Client: An arginine on a helix stands out among the hydrophobic, polar and acidic residues of this site on our target, a bacterial RidA family protein.

The target's sequence is: MQSGAVYSDQAPAAVGPYSQARWAGDFLFVSGQIGLEPAKGQLVNGGVQFQAIQAMRNLAAILQAAGLGWTQVVKVTIFLANMVDFAVVNQAYASFFEEGAALPARVCVAVAGLPKGALVEIEAVACKG

The starting antibody Fv is: VH: QVQLQESGPGLVKPSETLSLTCTVSGFSVSKYNHHWVRQAPGKGLEWLGVIRVFGLADYNTPFTSRLTISVDTSKNQFSLKLSSVTAADTAVYYCARRGWNAKPHWGQGTLVTVSS VL: EIVLTQSPDFQSVTPKEKVTITCRASQSVRTYLHWYQQKPDQSPKLLIKHANELSSGIPSRFSGSGSGTDFTLTINSLEAEDAATYYCQQTSTLLRTFGQGTKLEIK

Consultant: Every structure and binding effect here comes from a computed model of the interface, and none is measured. Numbering runs sequentially along each chain.

Client: Heavy-chain Arg52 lies against the target's Ser95 and Phe96 and hydrogen-bonds to that serine's backbone. Does p.Arg52Asn cost us anything in binding?

Consultant: Yes, predicted binding drops, so the start remains the running best. The variant cannot be placed reliably on the target. Asparagine is probably too short to reach what arginine does.

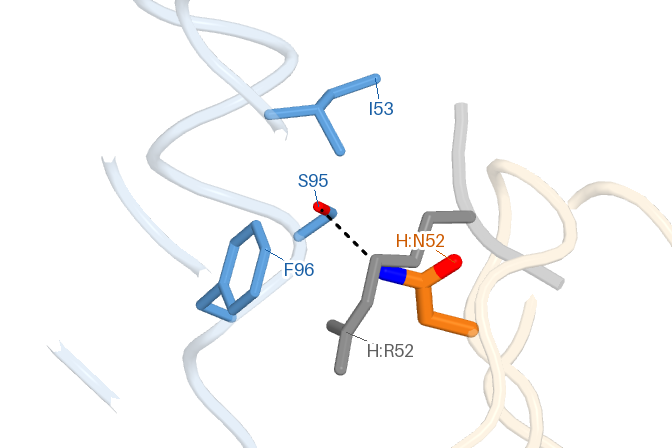
Heavy-chain p.Arg52Asn, with the old side chain gray, the new one orange, and target Ile53, Ser95 and Phe96 blue. In every panel, a dashed line is a polar contact in that particular model; some don't hold up in repeat predictions, and the text doesn't count them.

Client: Light-chain Arg30 touches the target's Gln72 and hydrogen-bonds to its Cys127 backbone, while light-chain Ser92 grazes its Gly69. Is binding gained or reduced with p.Arg30Ser plus p.Ser92Gln?

Consultant: Gained, in the prediction, and this becomes the running best. Light-chain Ser30 only brushes target Thr71 and Gln72, but light-chain Gln92 hydrogen-bonds to both and rests on target Gly69. Heavy-chain Trp100 also picks up target Glu98. Glutamine's longer polar reach may help, though neither change can be credited alone.

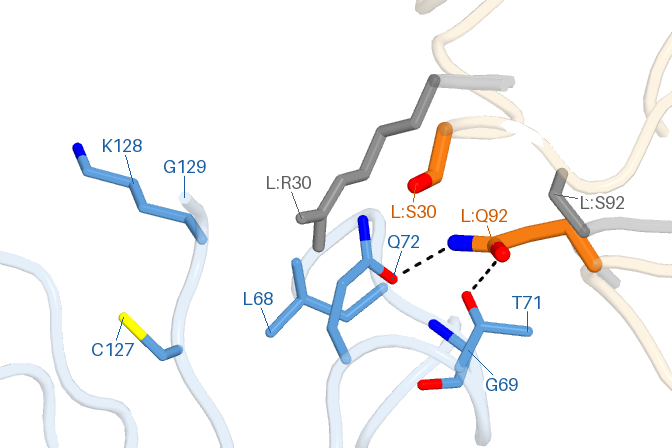
Light-chain p.Arg30Ser and p.Ser92Gln, with target Gly69, Thr71, Gln72 and Cys127.

Client: Heavy-chain Leu56 sits against the target's Phe50 and Ile53. Verdict on p.Leu56Ile?

Consultant: Beneficial, as modelled, and it is carried forward. Isoleucine meets the same residues, so the contacts don't explain the gain. Branching closer to the backbone may fit this hydrophobic helix face better.

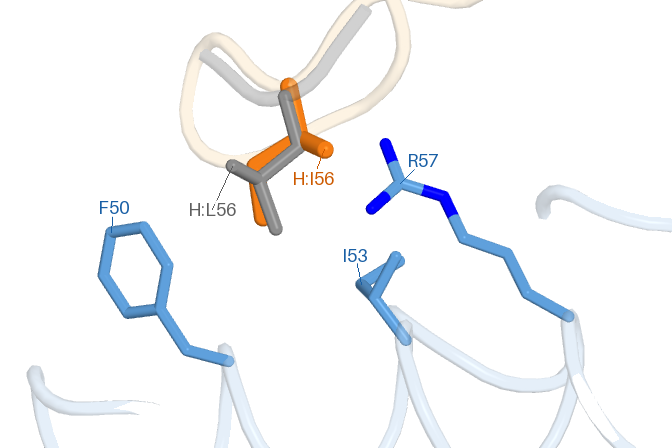
Heavy-chain p.Leu56Ile, with target Phe50, Ile53 and Arg57.

Client: Back at heavy-chain Arg52, which meets target Ser95 and Phe96, would p.Arg52Val be a gain or a loss for binding?

Consultant: A large predicted loss, so arginine stays. No dependable binding arrangement emerges. Valine is short and its side chain cannot hydrogen-bond, so it probably gives up both reach and the link to the target's backbone.

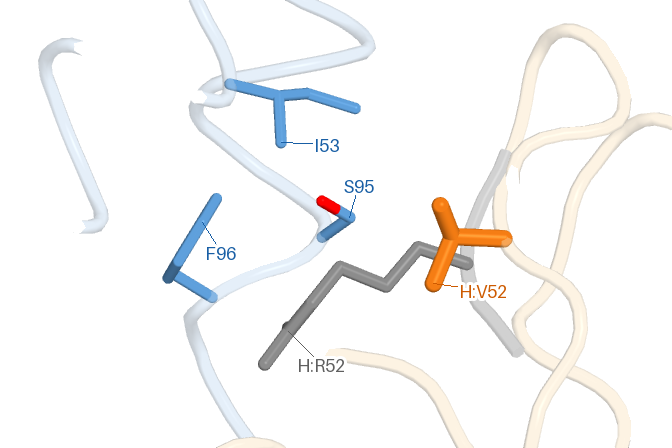
Heavy-chain p.Arg52Val, with target Ile53, Ser95 and Phe96.

Client: Does heavy-chain p.Arg52Gln, replacing that same partner of target Ser95 and Phe96, cost us anything?

Consultant: Yes, computed binding falls, and the change is dropped. Glutamine hydrogen-bonds to target Ser95 but no longer lies against Phe96 beside it. Heavy-chain Val53 and Phe54 gain contact with target Ser95 and Phe50 respectively, without making up the difference. The replacements together suggest that arginine's length and backbone bond work as a combination.

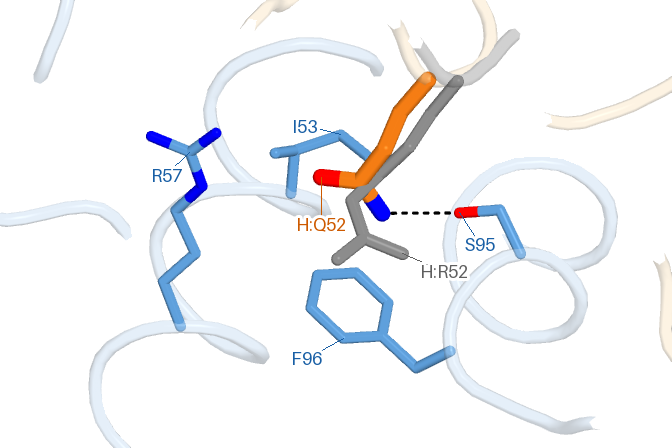
Heavy-chain p.Arg52Gln, with target Ile53, Arg57, Ser95 and Phe96.

Client: Heavy-chain Lys103, in CDR-H3, hardly reaches the target's Glu99. Is binding gained or reduced with p.Lys103Arg?

Consultant: Neither; predicted binding is about unchanged, and lysine stays. Arginine is just as marginal to that glutamate, although light-chain Arg96 gains some packing against target Glu98. Exchanging positive side chains at the fringe seems to matter little.

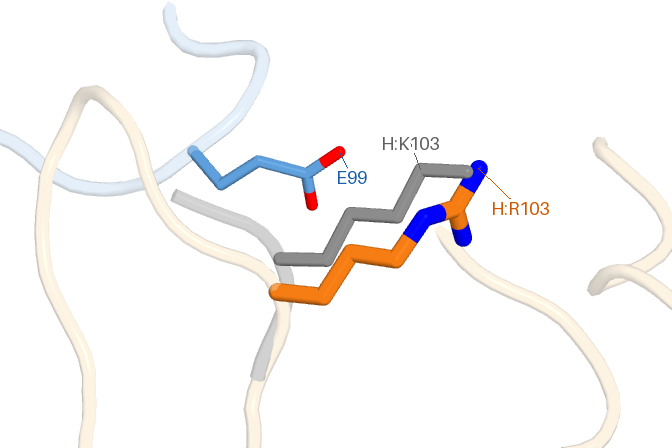
Heavy-chain p.Lys103Arg, with target Glu99.

Client: Heavy-chain Asp58 forms a salt bridge with the target's helix arginine, Arg57, and light-chain Ser30 brushes its Thr71 and Gln72. Verdict on p.Asp58Tyr with p.Ser30His?

Consultant: Strongly detrimental in the prediction, so neither is kept. The modelled complex is too uncertain to read contacts from. Tyrosine lacks the negative charge the bridge needs, which is a plausible cause, but histidine could contribute.

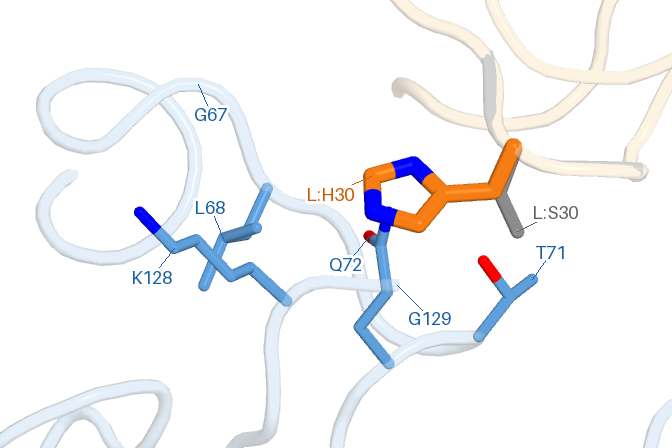
Light-chain p.Ser30His, laid onto the earlier design's pose, with target Thr71, Gln72 and Lys128.

Client: Light-chain Tyr32, in CDR-L1, touches the target's Thr71 and Ala101 and hydrogen-bonds to its Ala102 backbone. Would p.Tyr32Ser be a gain or a loss?

Consultant: A large predicted gain, giving a new running best. Serine only skims target Thr71, and light-chain Gln92 loses its hydrogen bond to that residue. However, light-chain His50 now rests against target Ala101 and hydrogen-bonds to its backbone. Removing the bulky ring may let this target loop settle against the light chain.

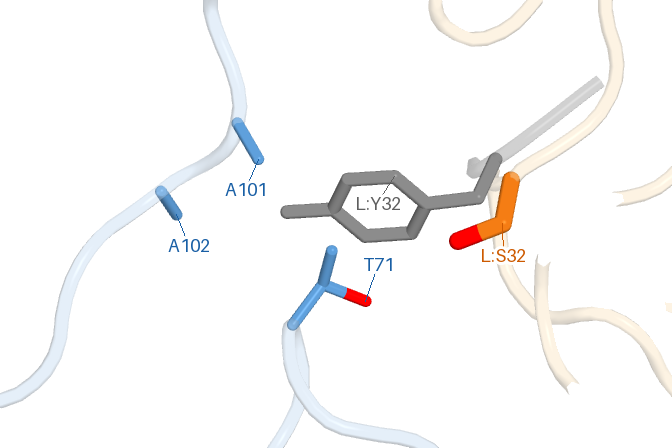
Light-chain p.Tyr32Ser, with target Thr71, Ala101 and Ala102.

Client: Heavy-chain Asp58 still pairs with target Arg57, and light-chain Ser30 now rests on target Gln72. Does p.Asp58Trp with p.Ser30Thr cost us anything?

Consultant: Yes, a great deal of predicted binding, and both are set aside. There is no trustworthy placement to inspect. Serine to threonine is mild, and both variants that replace the aspartate with an aromatic fare badly. That points to lost charge or added bulk beside target Arg57, though neither variant isolates it.

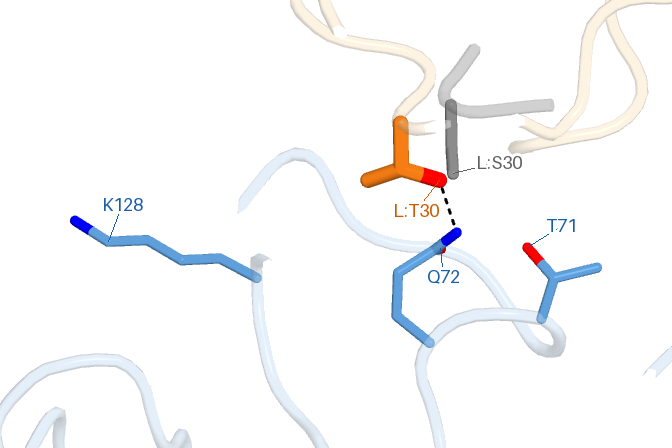
Light-chain p.Ser30Thr, with target Thr71, Gln72 and Lys128.

Client: Light-chain Gln92 touches the target's Gly69 and hydrogen-bonds to its Gln72. Is binding gained or reduced with p.Gln92Phe?

Consultant: Reduced, as computed, so glutamine stays. The ring spreads over target Gly67, Leu68, Gly69 and Gln72 but makes no hydrogen bond. This patch apparently values a polar partner above broader coverage.

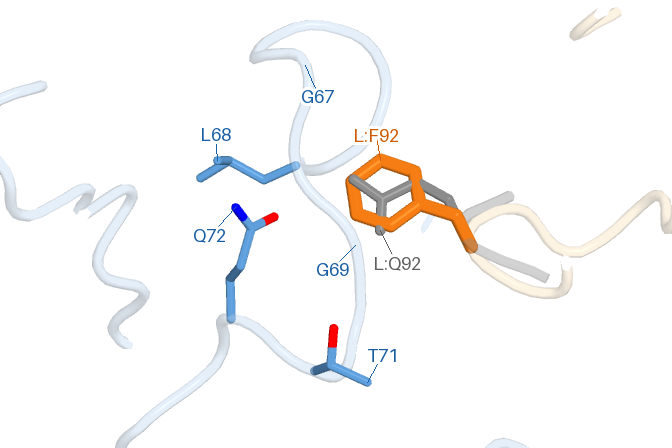
Light-chain p.Gln92Phe, with target Gly67, Leu68, Gly69, Thr71 and Gln72.

Client: Heavy-chain Arg98, in CDR-H3, makes a salt bridge with the target's Glu98. Verdict on p.Arg98Thr?

Consultant: Beneficial, by prediction, and it joins the running best. Threonine scarcely meets the glutamate, so the contacts don't account for the gain. Light-chain Arg96 already pairs with that glutamate, and a second large positive side chain may crowd the area more than it helps.

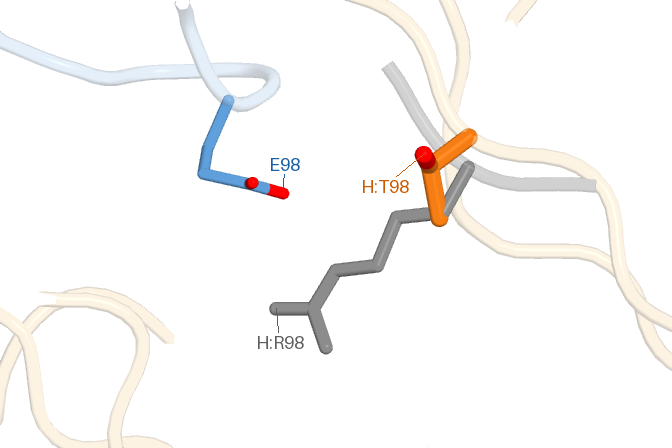
Heavy-chain p.Arg98Thr, with target Glu98.

Client: Heavy-chain His34, in CDR-H1, has no consistent contact with the target. Would p.His34Leu be a gain or a loss?

Consultant: Neither one, in the model, so histidine stays. Leucine doesn't engage the target either, which probably explains the indifference.

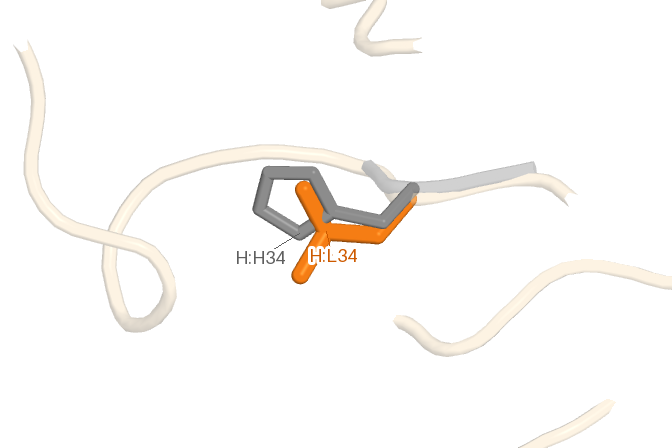
Heavy-chain p.His34Leu, with no target residue close enough to draw.

Client: Light-chain Ser30 touches target Gln72, and light-chain Arg96 has that salt bridge to target Glu98. Does p.Ser30Arg with p.Arg96Ser cost us anything?

Consultant: Yes, predicted binding weakens, and the running best stands. Light-chain Arg30 lies against target Gln72 and Lys128 and hydrogen-bonds to the lysine's backbone, while light-chain Ser96 has no lasting contact. Light-chain His34 and Thr91 now hydrogen-bond to target Glu98, and light-chain Gln92 leaves target Gly69. Those new bonds may be poor substitutes for the glutamate's remaining salt bridge, but the two changes can't be separated.

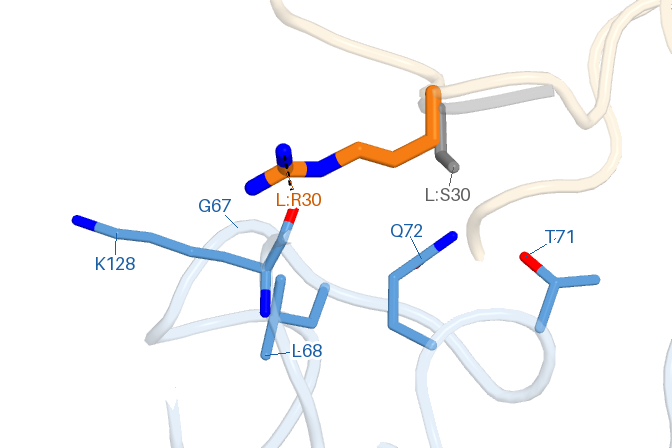
Light-chain p.Ser30Arg, with target Thr71, Gln72 and Lys128.

Client: Heavy-chain Ala102 just grazes the target's Glu99. Is binding gained or reduced with p.Ala102Lys?

Consultant: Neither; it's predicted to be about the same, and alanine stays. Lysine also only grazes the glutamate, and heavy-chain Trp100 loses its backbone hydrogen bond with target Phe97. An opposite charge nearby seems to add little when no salt bridge forms.

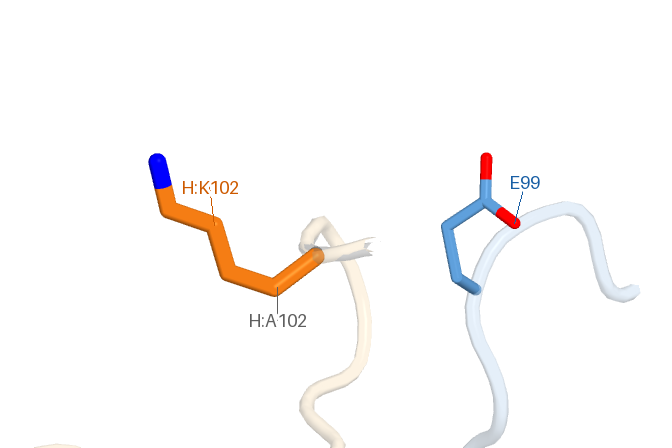
Heavy-chain p.Ala102Lys, with target Glu99.

Client: Light-chain Thr93, in CDR-L3, leans on the target's Gln64. Verdict on p.Thr93Gln?

Consultant: Neutral, as modelled, so we keep threonine. Glutamine meets the same helix residue without adding a hydrogen bond, suggesting either polar side chain serves.

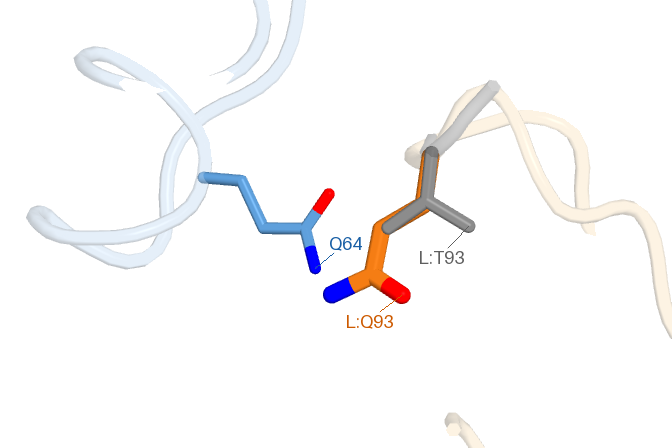
Light-chain p.Thr93Gln, with target Gln64.

Client: Heavy-chain Thr98 skims target Glu98, and light-chain Ser32 now hydrogen-bonds to target Thr71. Would p.Thr98Asn with p.Ser32Val be a gain or a loss?

Consultant: Neither one, in the prediction, and the running best holds. Asparagine still skims the glutamate, and valine touches target Thr71 without the bond. Hydrogen bonds appear from heavy-chain Trp100 to target Glu99, backbone to backbone, and from light-chain Ser30 and Thr91 to target Gln72 and Glu98 respectively. Meanwhile, light-chain Ser30 and Lys49 lose packing against target Gln72 and Glu99, and light-chain His50 loses its bond to target Ala101. These shifts may roughly cancel.

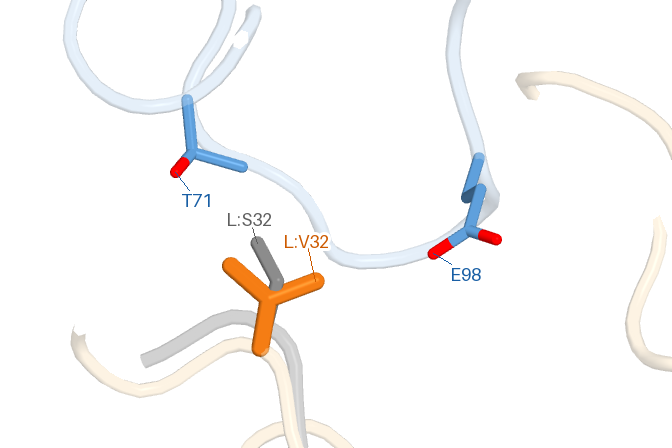
Light-chain p.Ser32Val, with target Thr71 and Glu98.

Client: Which design comes out best overall?

Consultant: The one with heavy-chain p.Leu56Ile and p.Arg98Thr and light-chain p.Arg30Ser, p.Tyr32Ser and p.Ser92Gln. Its predicted binding is far better than the start's, and its interface is modelled with confidence.

Its sequence is: VH: QVQLQESGPGLVKPSETLSLTCTVSGFSVSKYNHHWVRQAPGKGLEWLGVIRVFGIADYNTPFTSRLTISVDTSKNQFSLKLSSVTAADTAVYYCARTGWNAKPHWGQGTLVTVSS VL: EIVLTQSPDFQSVTPKEKVTITCRASQSVSTSLHWYQQKPDQSPKLLIKHANELSSGIPSRFSGSGSGTDFTLTINSLEAEDAATYYCQQTQTLLRTFGQGTKLEIK

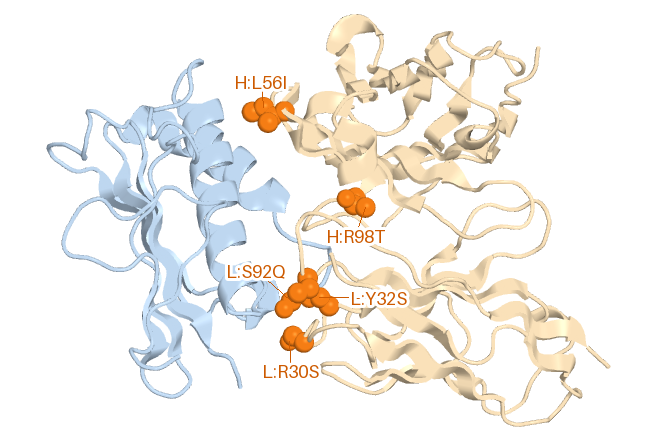
The whole final complex, with the target pale blue, the binder pale orange, and side chains that differ from the start as orange spheres.

Client: So what does this target want from a binder?

Consultant: Along the target's helices, the predictions favor heavy-chain Arg52 reaching its Ser95 and Phe96, heavy-chain Ile56 on its hydrophobic Phe50 and Ile53, and probably acidic heavy-chain Asp58 opposite its Arg57. Aromatic heavy-chain Phe54 covers target Val88 and Ala92, and heavy-chain Trp100 covers target Phe97 and Leu103, though no variant tests either.

On the target's acidic loop, the favored design pairs light-chain Arg96 and Lys49 with target Glu98 and Glu99, while heavy-chain Gly99 and light-chain His50 hold the loop's backbone. The predictions also favor polar light-chain Gln92 facing target Gln72, and compact side chains at light-chain 32 and heavy-chain 98, even at the price of contacts.

They argue against shortening heavy-chain Arg52 and against aromatic rings at light-chain 32 or 92. Less certainly, since those changes come paired with others, they discourage aromatics at heavy-chain 58 and removing the charge at light-chain 96.